The target was a PilZ domain-containing protein from Alkalicoccobacillus.

Target sequence: MRVRYNRDESFRYEFRPVLEGSFLIHTVNQKEVQASNGKLSIINLSPKGIGIETQYDFPDPVNYTITLQISCTIDEATLTFLGNILWKKTTSKGFGYGLELLTDEASQKEIISQLKKHALKQSST

Starting minibinder sequence: MEEEEKKVENILKLAFELVKAFIDDVIEKVKKNVEKEVEEFAKWLQSILKPKAKENNIEYAEAKFEYERKGDEQRFTLTIRIKVR

All structures and changes in binding described here were computed, and none was verified by experiment.

## Variant 1: W44V

W44V greatly reduced predicted binding relative to the starting design. In binder helix 2, Trp44 had packed against target Val28, Phe58, Pro59, Tyr64 and Ile66. With the much smaller valine, the binder could not be placed reliably, suggesting that this design depended on the reach of the indole ring.

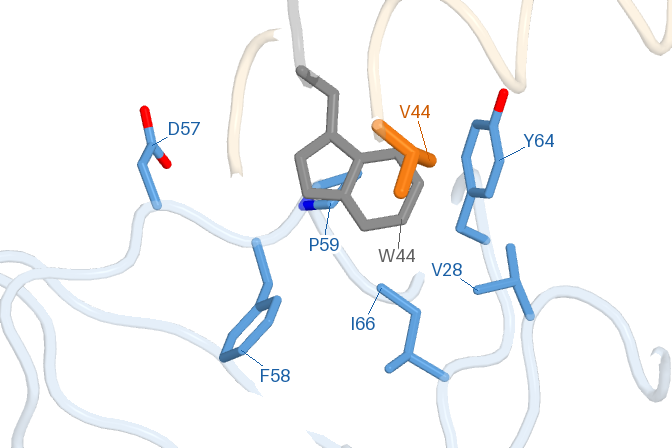
W44V near target Val28, Phe58, Pro59, Tyr64 and Ile66, with the old side chain gray, the new one orange and target residues blue. Only one of the repeated predictions is pictured each time, with dashes for its possible hydrogen bonds; the text follows the consensus of the predictions, so the two can differ.

## Variant 2: E55D

E55D was expected to reduce affinity. Glu55, in helix 2, had lain against target Gly38, Lys39 and Tyr56, hydrogen bonding to the Lys39 backbone and to Tyr56. Aspartate keeps the charge but is a methylene shorter and may not have reached these partners. Its complex was poorly defined.

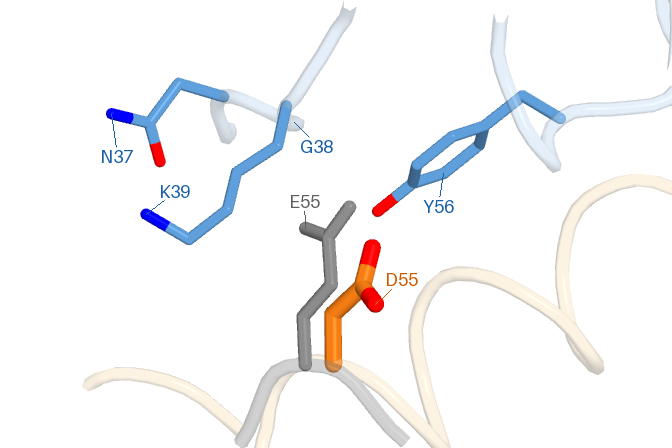
E55D overlaid on the earlier design's pose, beside target Gly38, Lys39 and Tyr56.

## Variant 3: K13L, L14V, L18Y and K52I

Together, K13L, L14V, L18Y and K52I gave much lower predicted affinity. In helix 1, Lys13 had grazed target Gln34 and Ala35, Leu14 had grazed Ile25 and Ala35, and Leu18 had rested on Val33. Lys52, in helix 2, had packed against target Tyr56 and hydrogen bonded to Ser36 and the Asn37 backbone, bonds that an isoleucine side chain cannot form. No dependable pose emerged, and the loss could not be assigned to one edit.

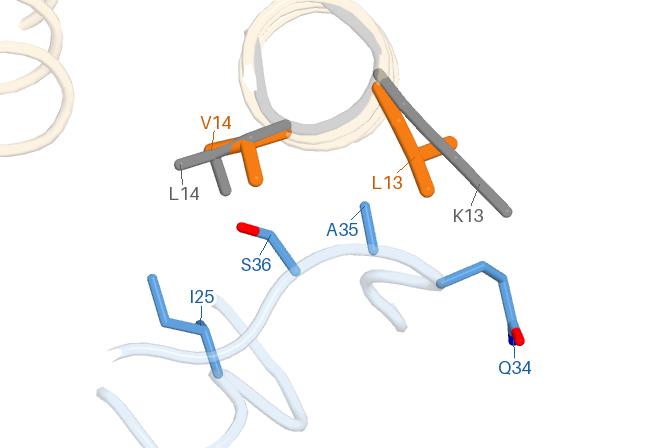
K13L and L14V overlaid on the earlier design's pose, near target Ile25, Gln34 and Ala35.

## Variant 4: A21M, E37D, K52P and E55L

The combination of A21M, E37D, K52P and E55L was computed to be strongly unfavorable. Ala21, in helix 1, had contacted target Lys31, while Glu37, in helix 2, had only brushed target Tyr64. Proline at 52 may have distorted helix 2, and leucine at 55 lacked the glutamate's hydrogen-bonding group. The binding mode became uncertain, and any of the edits could have contributed.

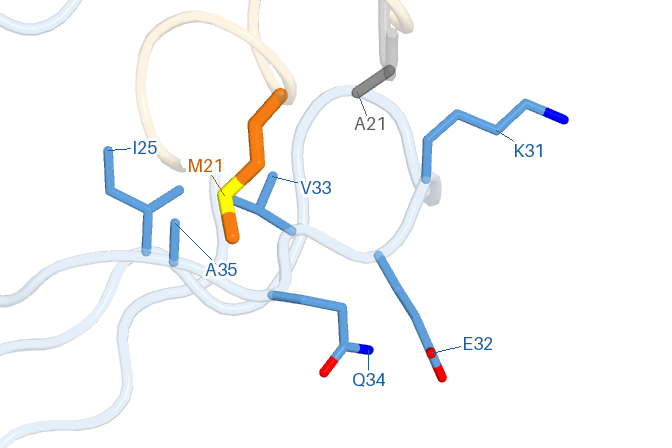
A21M overlaid on the earlier design's pose, near target Lys31, Val33 and Gln34.

## Variant 5: L14P, F22Y, D24Q and E28L

Predicted binding fell sharply with L14P, F22Y, D24Q and E28L, all in helix 1. Leu14 had been marginal at the interface, as had Phe22 near target Tyr64. Asp24 and Glu28 had both contacted target Lys31, Glu28 through a salt bridge. The variant had no well-defined placement. A helix-breaking proline and the removal of negative charge near the lysine were plausible causes, but were not separated.

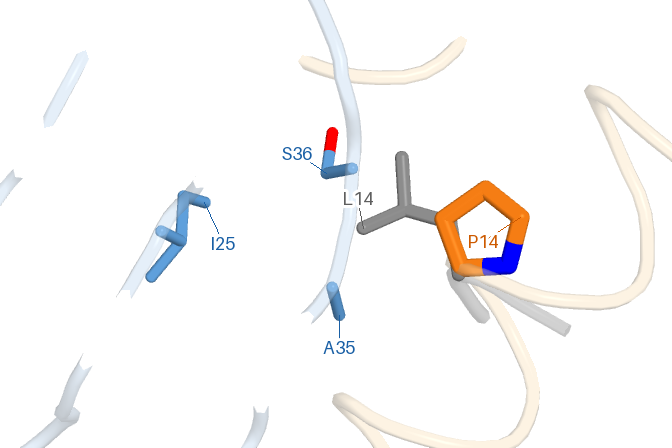
L14P beside target Ile25, Ala35 and Ser36.

## Variant 6: E55Y

With E55Y, predicted affinity was much lower. The glutamate's hydrogen bonds to target Lys39 and Tyr56 gave way to an unresolved interface. Together with the aspartate result, this suggested that the site suited a carboxylate at a particular reach, which a bulky phenol could not mimic.

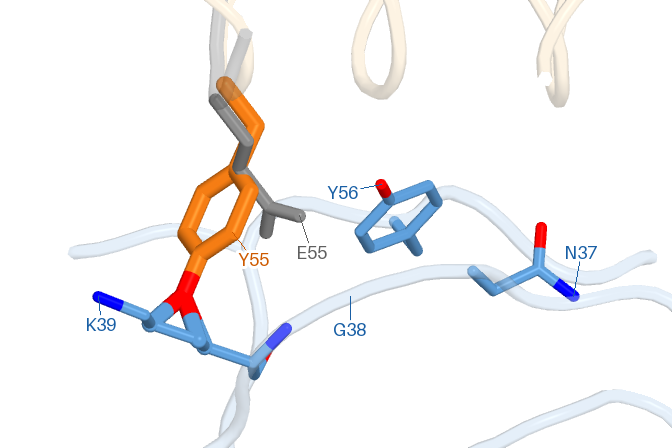
E55Y beside target Gly38, Lys39 and Tyr56.

## Variant 7: P51G

P51G left predicted binding essentially unchanged. Pro51, in helix 2, had packed against target Gln55 and Tyr56, whereas glycine made only glancing contact with them. The rest of this interface apparently tolerated the lost packing. The starting design remained the incumbent.

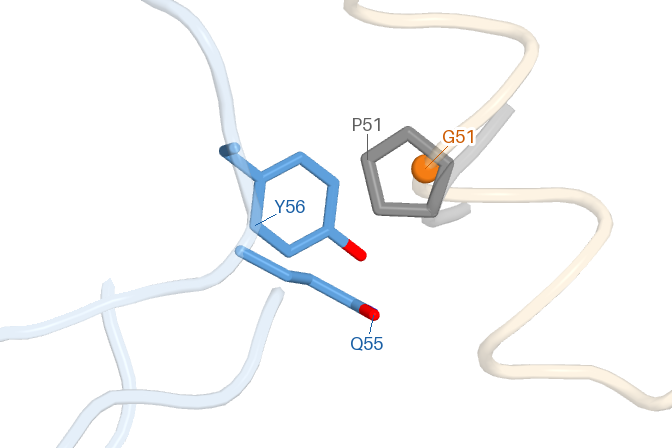
P51G beside target Gln55 and Tyr56.

## Variant 8: S47G

S47G improved predicted binding. Ser47, in helix 2, had packed against target Asp57 and hydrogen bonded to its backbone. Gly47 instead formed a hydrogen bond between the two main chains, and binder Lys13 gained firmer contact with target Gln34. Removing the side chain may have let the helix sit more closely against this target loop. The variant became the incumbent.

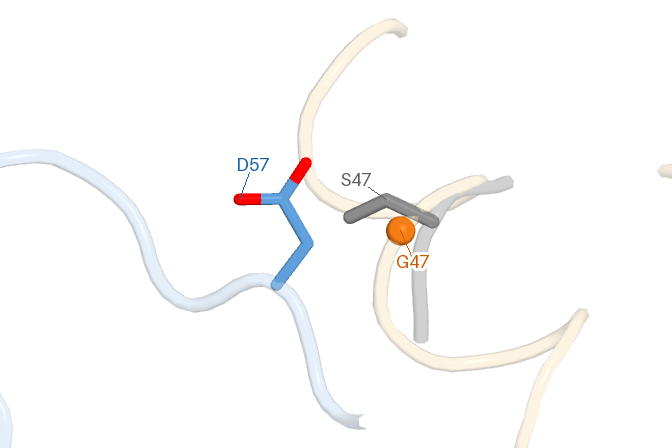
S47G beside target Asp57.

## Variant 9: F41M

F41M was expected to reduce affinity substantially relative to the new incumbent. Phe41, in helix 2, had packed against target Tyr64, and the methionine variant could not be positioned with confidence. A flexible hydrophobic chain was probably a poor substitute for a rigid aromatic ring beside this tyrosine.

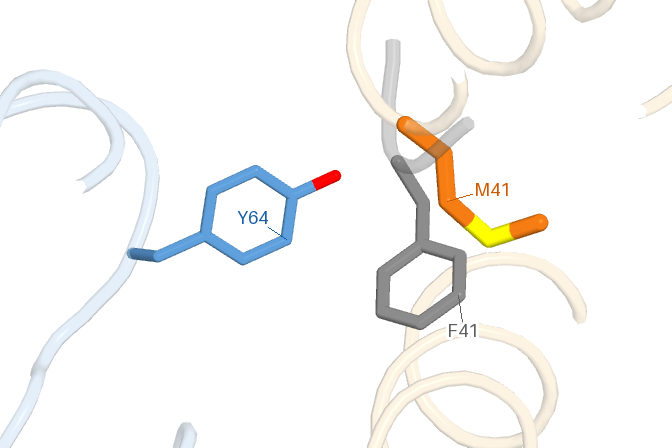
F41M beside target Tyr64.

## Variant 10: D24Y

Predicted affinity was about the same with D24Y. Tyr24 packed against target Lys31, as Asp24 had done. The position therefore seemed not to need a negative charge, perhaps because binder Glu28 supplied one nearby. The edit was not retained.

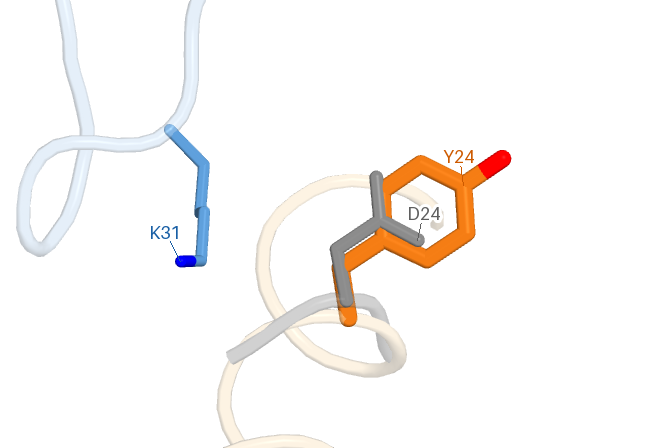
D24Y beside target Lys31.

## Variant 11: E55Y

E55Y, now made alongside Gly47, was computed to be highly unfavorable. In the incumbent, Glu55 still hydrogen bonded to the target's Lys39 backbone and to Tyr56. Tyrosine again left the pose indeterminate, so the gain at position 47 had not relaxed the apparent need for glutamate.

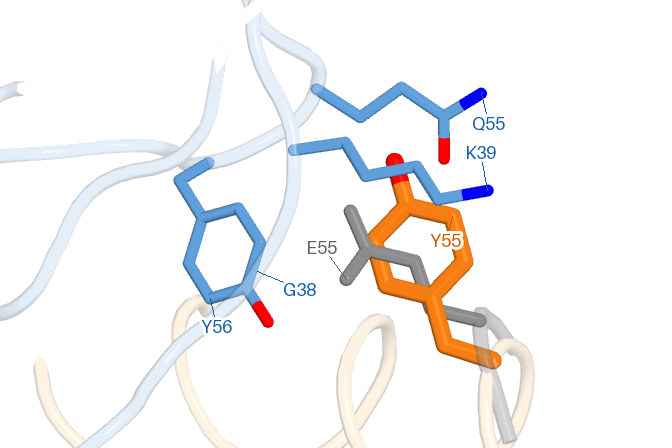
E55Y near target Gly38, Lys39, Gln55 and Tyr56.

## Variant 12: E37D

E37D alone markedly reduced predicted binding. Glu37 had made only fleeting contact with target Tyr64, yet shortening it left no reliable complex. The contacts did not explain this result, although aspartate's weaker helix propensity could have affected helix 2.

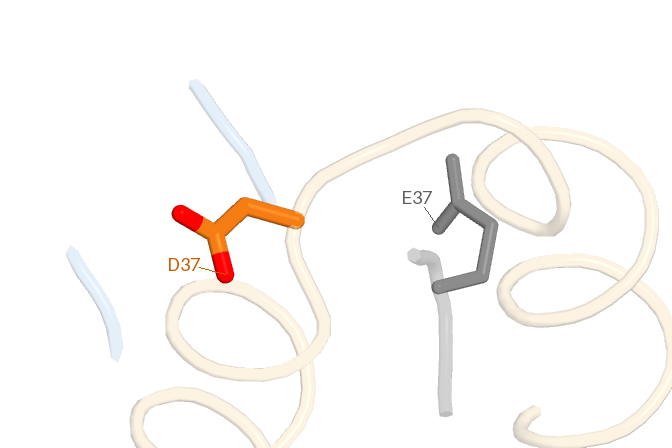
E37D overlaid on the earlier design's pose, with no target residue close enough to be drawn.

## Variant 13: D24Y, E37D, P51T and K52R

Predicted affinity was far lower when D24Y, E37D, P51T and K52R were combined. The edits altered residues facing target Lys31, Tyr64, Gln55 and Tyr56, as well as the lysine bonded to target Ser36 and Asn37, and the binding geometry became unclear. D24Y had been neutral alone, whereas E37D could by itself have accounted for the loss. Little could thus be inferred about Thr51 or Arg52.

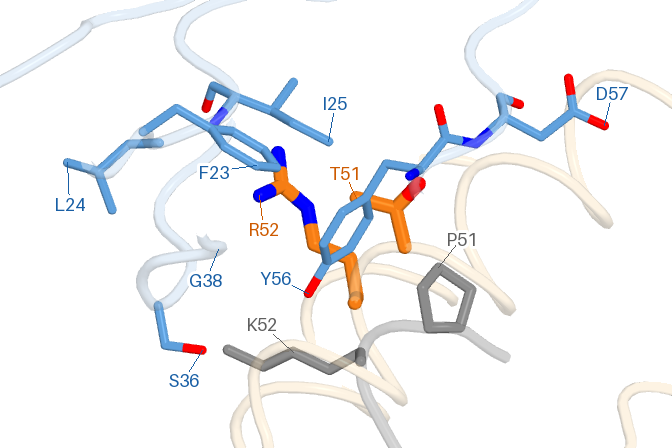
K52R and P51T overlaid on the earlier design's pose, near target Ser36, Gly38, Tyr56 and Asp57.

## Variant 14: K52Y

K52Y made no appreciable difference to predicted binding. Tyr52 kept the lysine's hydrogen bond to target Ser36 and its contact with Tyr56, and added packing against Ser36. The bond to the target Asn37 backbone disappeared, as did the packing of binder Phe41 against target Tyr64. Gains and losses may have offset each other, and the incumbent stood.

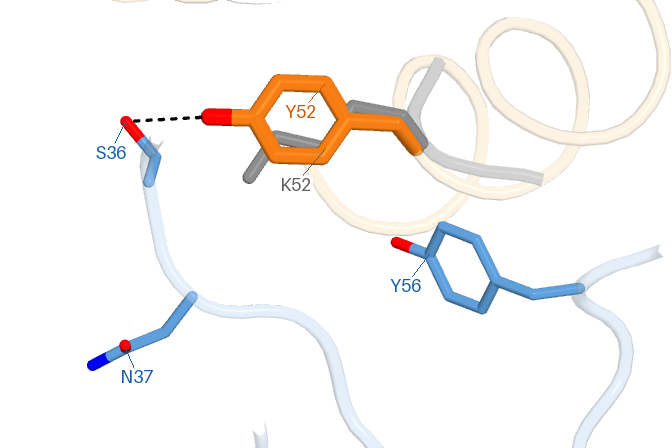
K52Y beside target Ser36, Asn37 and Tyr56.

## Variant 15: W44V

W44V, made in the Gly47 incumbent, was expected to enhance affinity greatly. Val44 kept the tryptophan's contacts with target Pro59 and Tyr64 but gave up Val28 and Ile66, while binder Ile48 gained packing against target Ile25.

The same edit had been strongly unfavorable in variant 1, and the two backgrounds differed only by S47G. Positions 44 and 47 lie about one helical turn apart, so small residues at both may have let helix 2 settle in a way that Ser47 prevented. This variant became the incumbent.

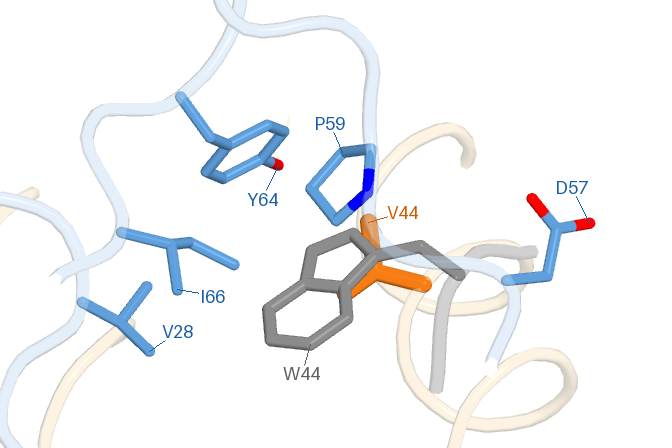
W44V near target Val28, Asp57, Pro59, Tyr64 and Ile66.

## Variant 16: N10D, D24L, V30G and K52A

The set of N10D, D24L, V30G and K52A was computed to be favorable. In helix 1, Asp10 packed against target Ser36, where Asn10 had made no consistent contact, and Leu24 preserved the packing against target Lys31. Binder loop position 30 made no lasting contact before or after. Ala52 still touched target Tyr56 but lost the lysine's hydrogen bond to the Asn37 backbone, which was apparently dispensable here. No edit could be credited individually, and all four were carried into the new incumbent.

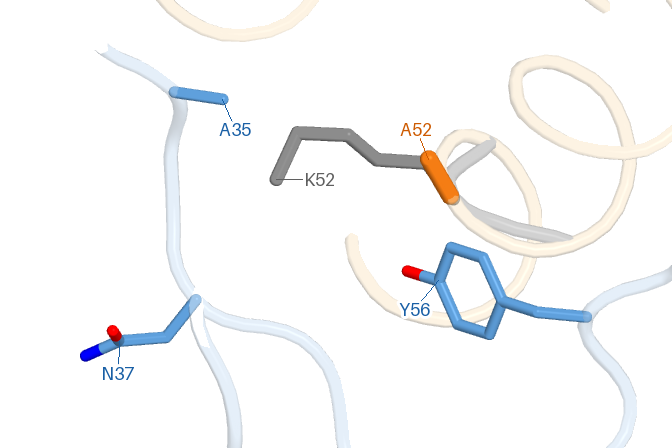
K52A near target Ala35, Asn37 and Tyr56.

## Variant 17: P51G

In this incumbent, P51G severely reduced predicted binding. As in variant 7, glycine weakened the packing against target Gln55 and Tyr56. Binder Lys54 and Glu55 gained contacts with target Gln55 and Gly38, respectively, but helix 1 lost ground: Asp10 no longer packed against target Ser36, nor Lys13 against Gln34, and Glu17 lost its hydrogen bond to the Gln34 backbone. Proline may have come to fix the binder's orientation once its neighbors at 44, 47 and 52 were smaller, which would explain why the edit had earlier been neutral.

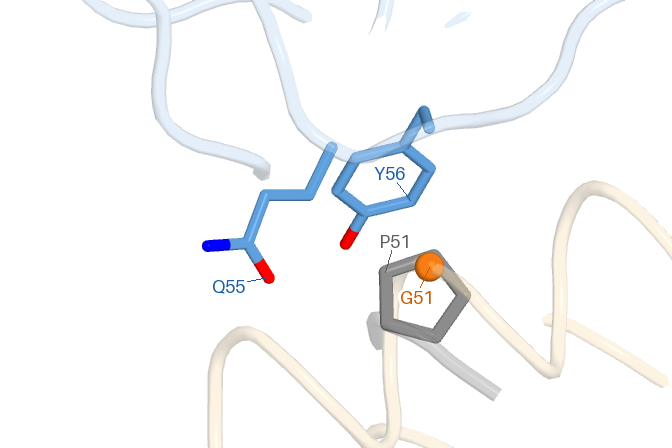
P51G next to target Gln55 and Tyr56.

## Variant 18: K13N

Predicted binding was effectively unchanged by K13N. Lys13 had packed against target Gln34, and Asn13 instead hydrogen bonded to that residue's backbone. The two kinds of contact appeared to be of similar value, and the edit was not adopted.

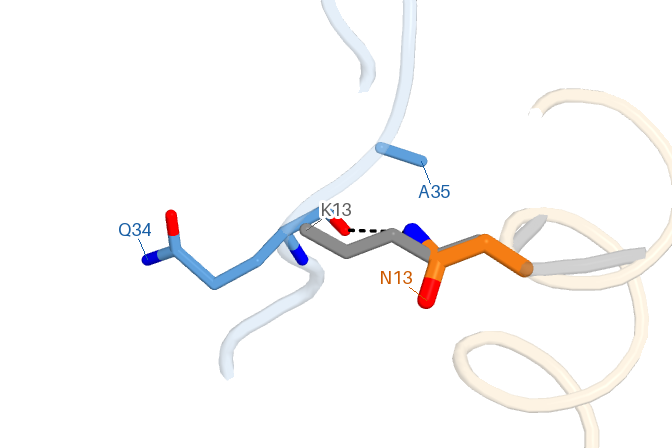
K13N beside target Gln34 and Ala35.

## Variant 19: E28D

E28D yielded a predicted affinity comparable to the incumbent's. Asp28 maintained the salt bridge to target Lys31 and also packed against it. Shortening an acid was tolerated here, unlike at position 55, possibly because a flexible lysine can adjust to its partner more readily than a backbone can. The incumbent was kept.

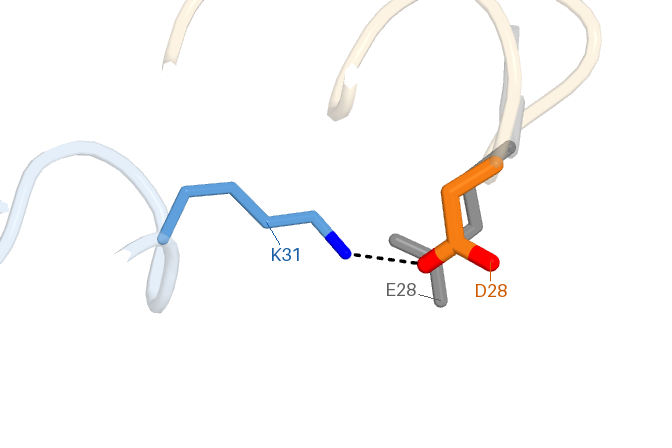
E28D beside target Lys31.

## Final design and interface preferences

The best design was variant 16, which carried N10D, D24L, V30G, W44V, S47G and K52A. Its predicted binding was greatly improved over the start, and its interface was modelled with confidence.

Final sequence: MEEEEKKVEDILKLAFELVKAFILDVIEKGKKNVEKEVEEFAKVLQGILKPAAKENNIEYAEAKFEYERKGDEQRFTLTIRIKVR

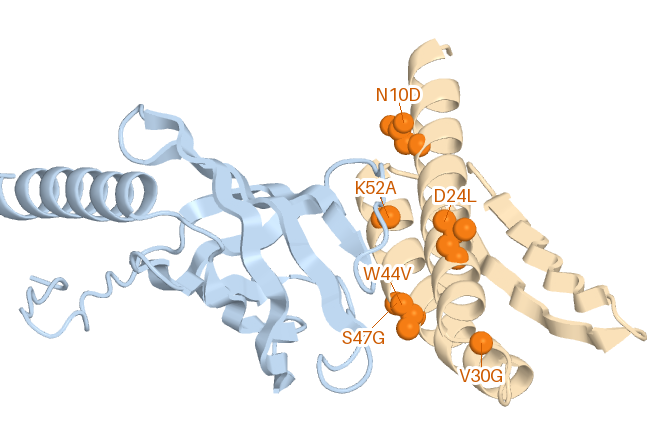
The whole final complex, with the target pale blue, the binder pale orange and side chains that differ from the start as orange spheres.

On helix 2, the predictions favored aromatic Phe41 against target Tyr64, and compact Val44 against target Pro59 and Tyr64, provided that Gly47 was present to bond with the target Asp57 backbone. Hydrophobic Ile48 covered target Ile25, Tyr56 and Phe58, although it was never varied. Pro51 was preferred against target Gln55 and Tyr56, and full-length Glu55 for hydrogen bonds to the target Lys39 backbone and Tyr56. Position 52 did not require lysine.

Helix 1 followed the target loop from Asn29 to Ser36. Binder Glu17 and Asp25, both left unedited, hydrogen bonded to target Gln34 and Asn29, respectively, while binder Leu14 and Leu18 supplied hydrophobic contact with target Ala35 and Val33. Around target Lys31, the predictions accepted either acid at binder position 28 and varied side chains at 24. Lysine and asparagine served about equally at 13.

The predictions disfavored aspartate or tyrosine at 55, methionine at 41, aspartate at 37, valine at 44 alongside Ser47, and glycine at 51 in the final background. New helical prolines appeared only in unfavorable combinations. Because the effects at 44 and 51 depended on the rest of the sequence, the predictions favored choosing the residues on this face of helix 2 together.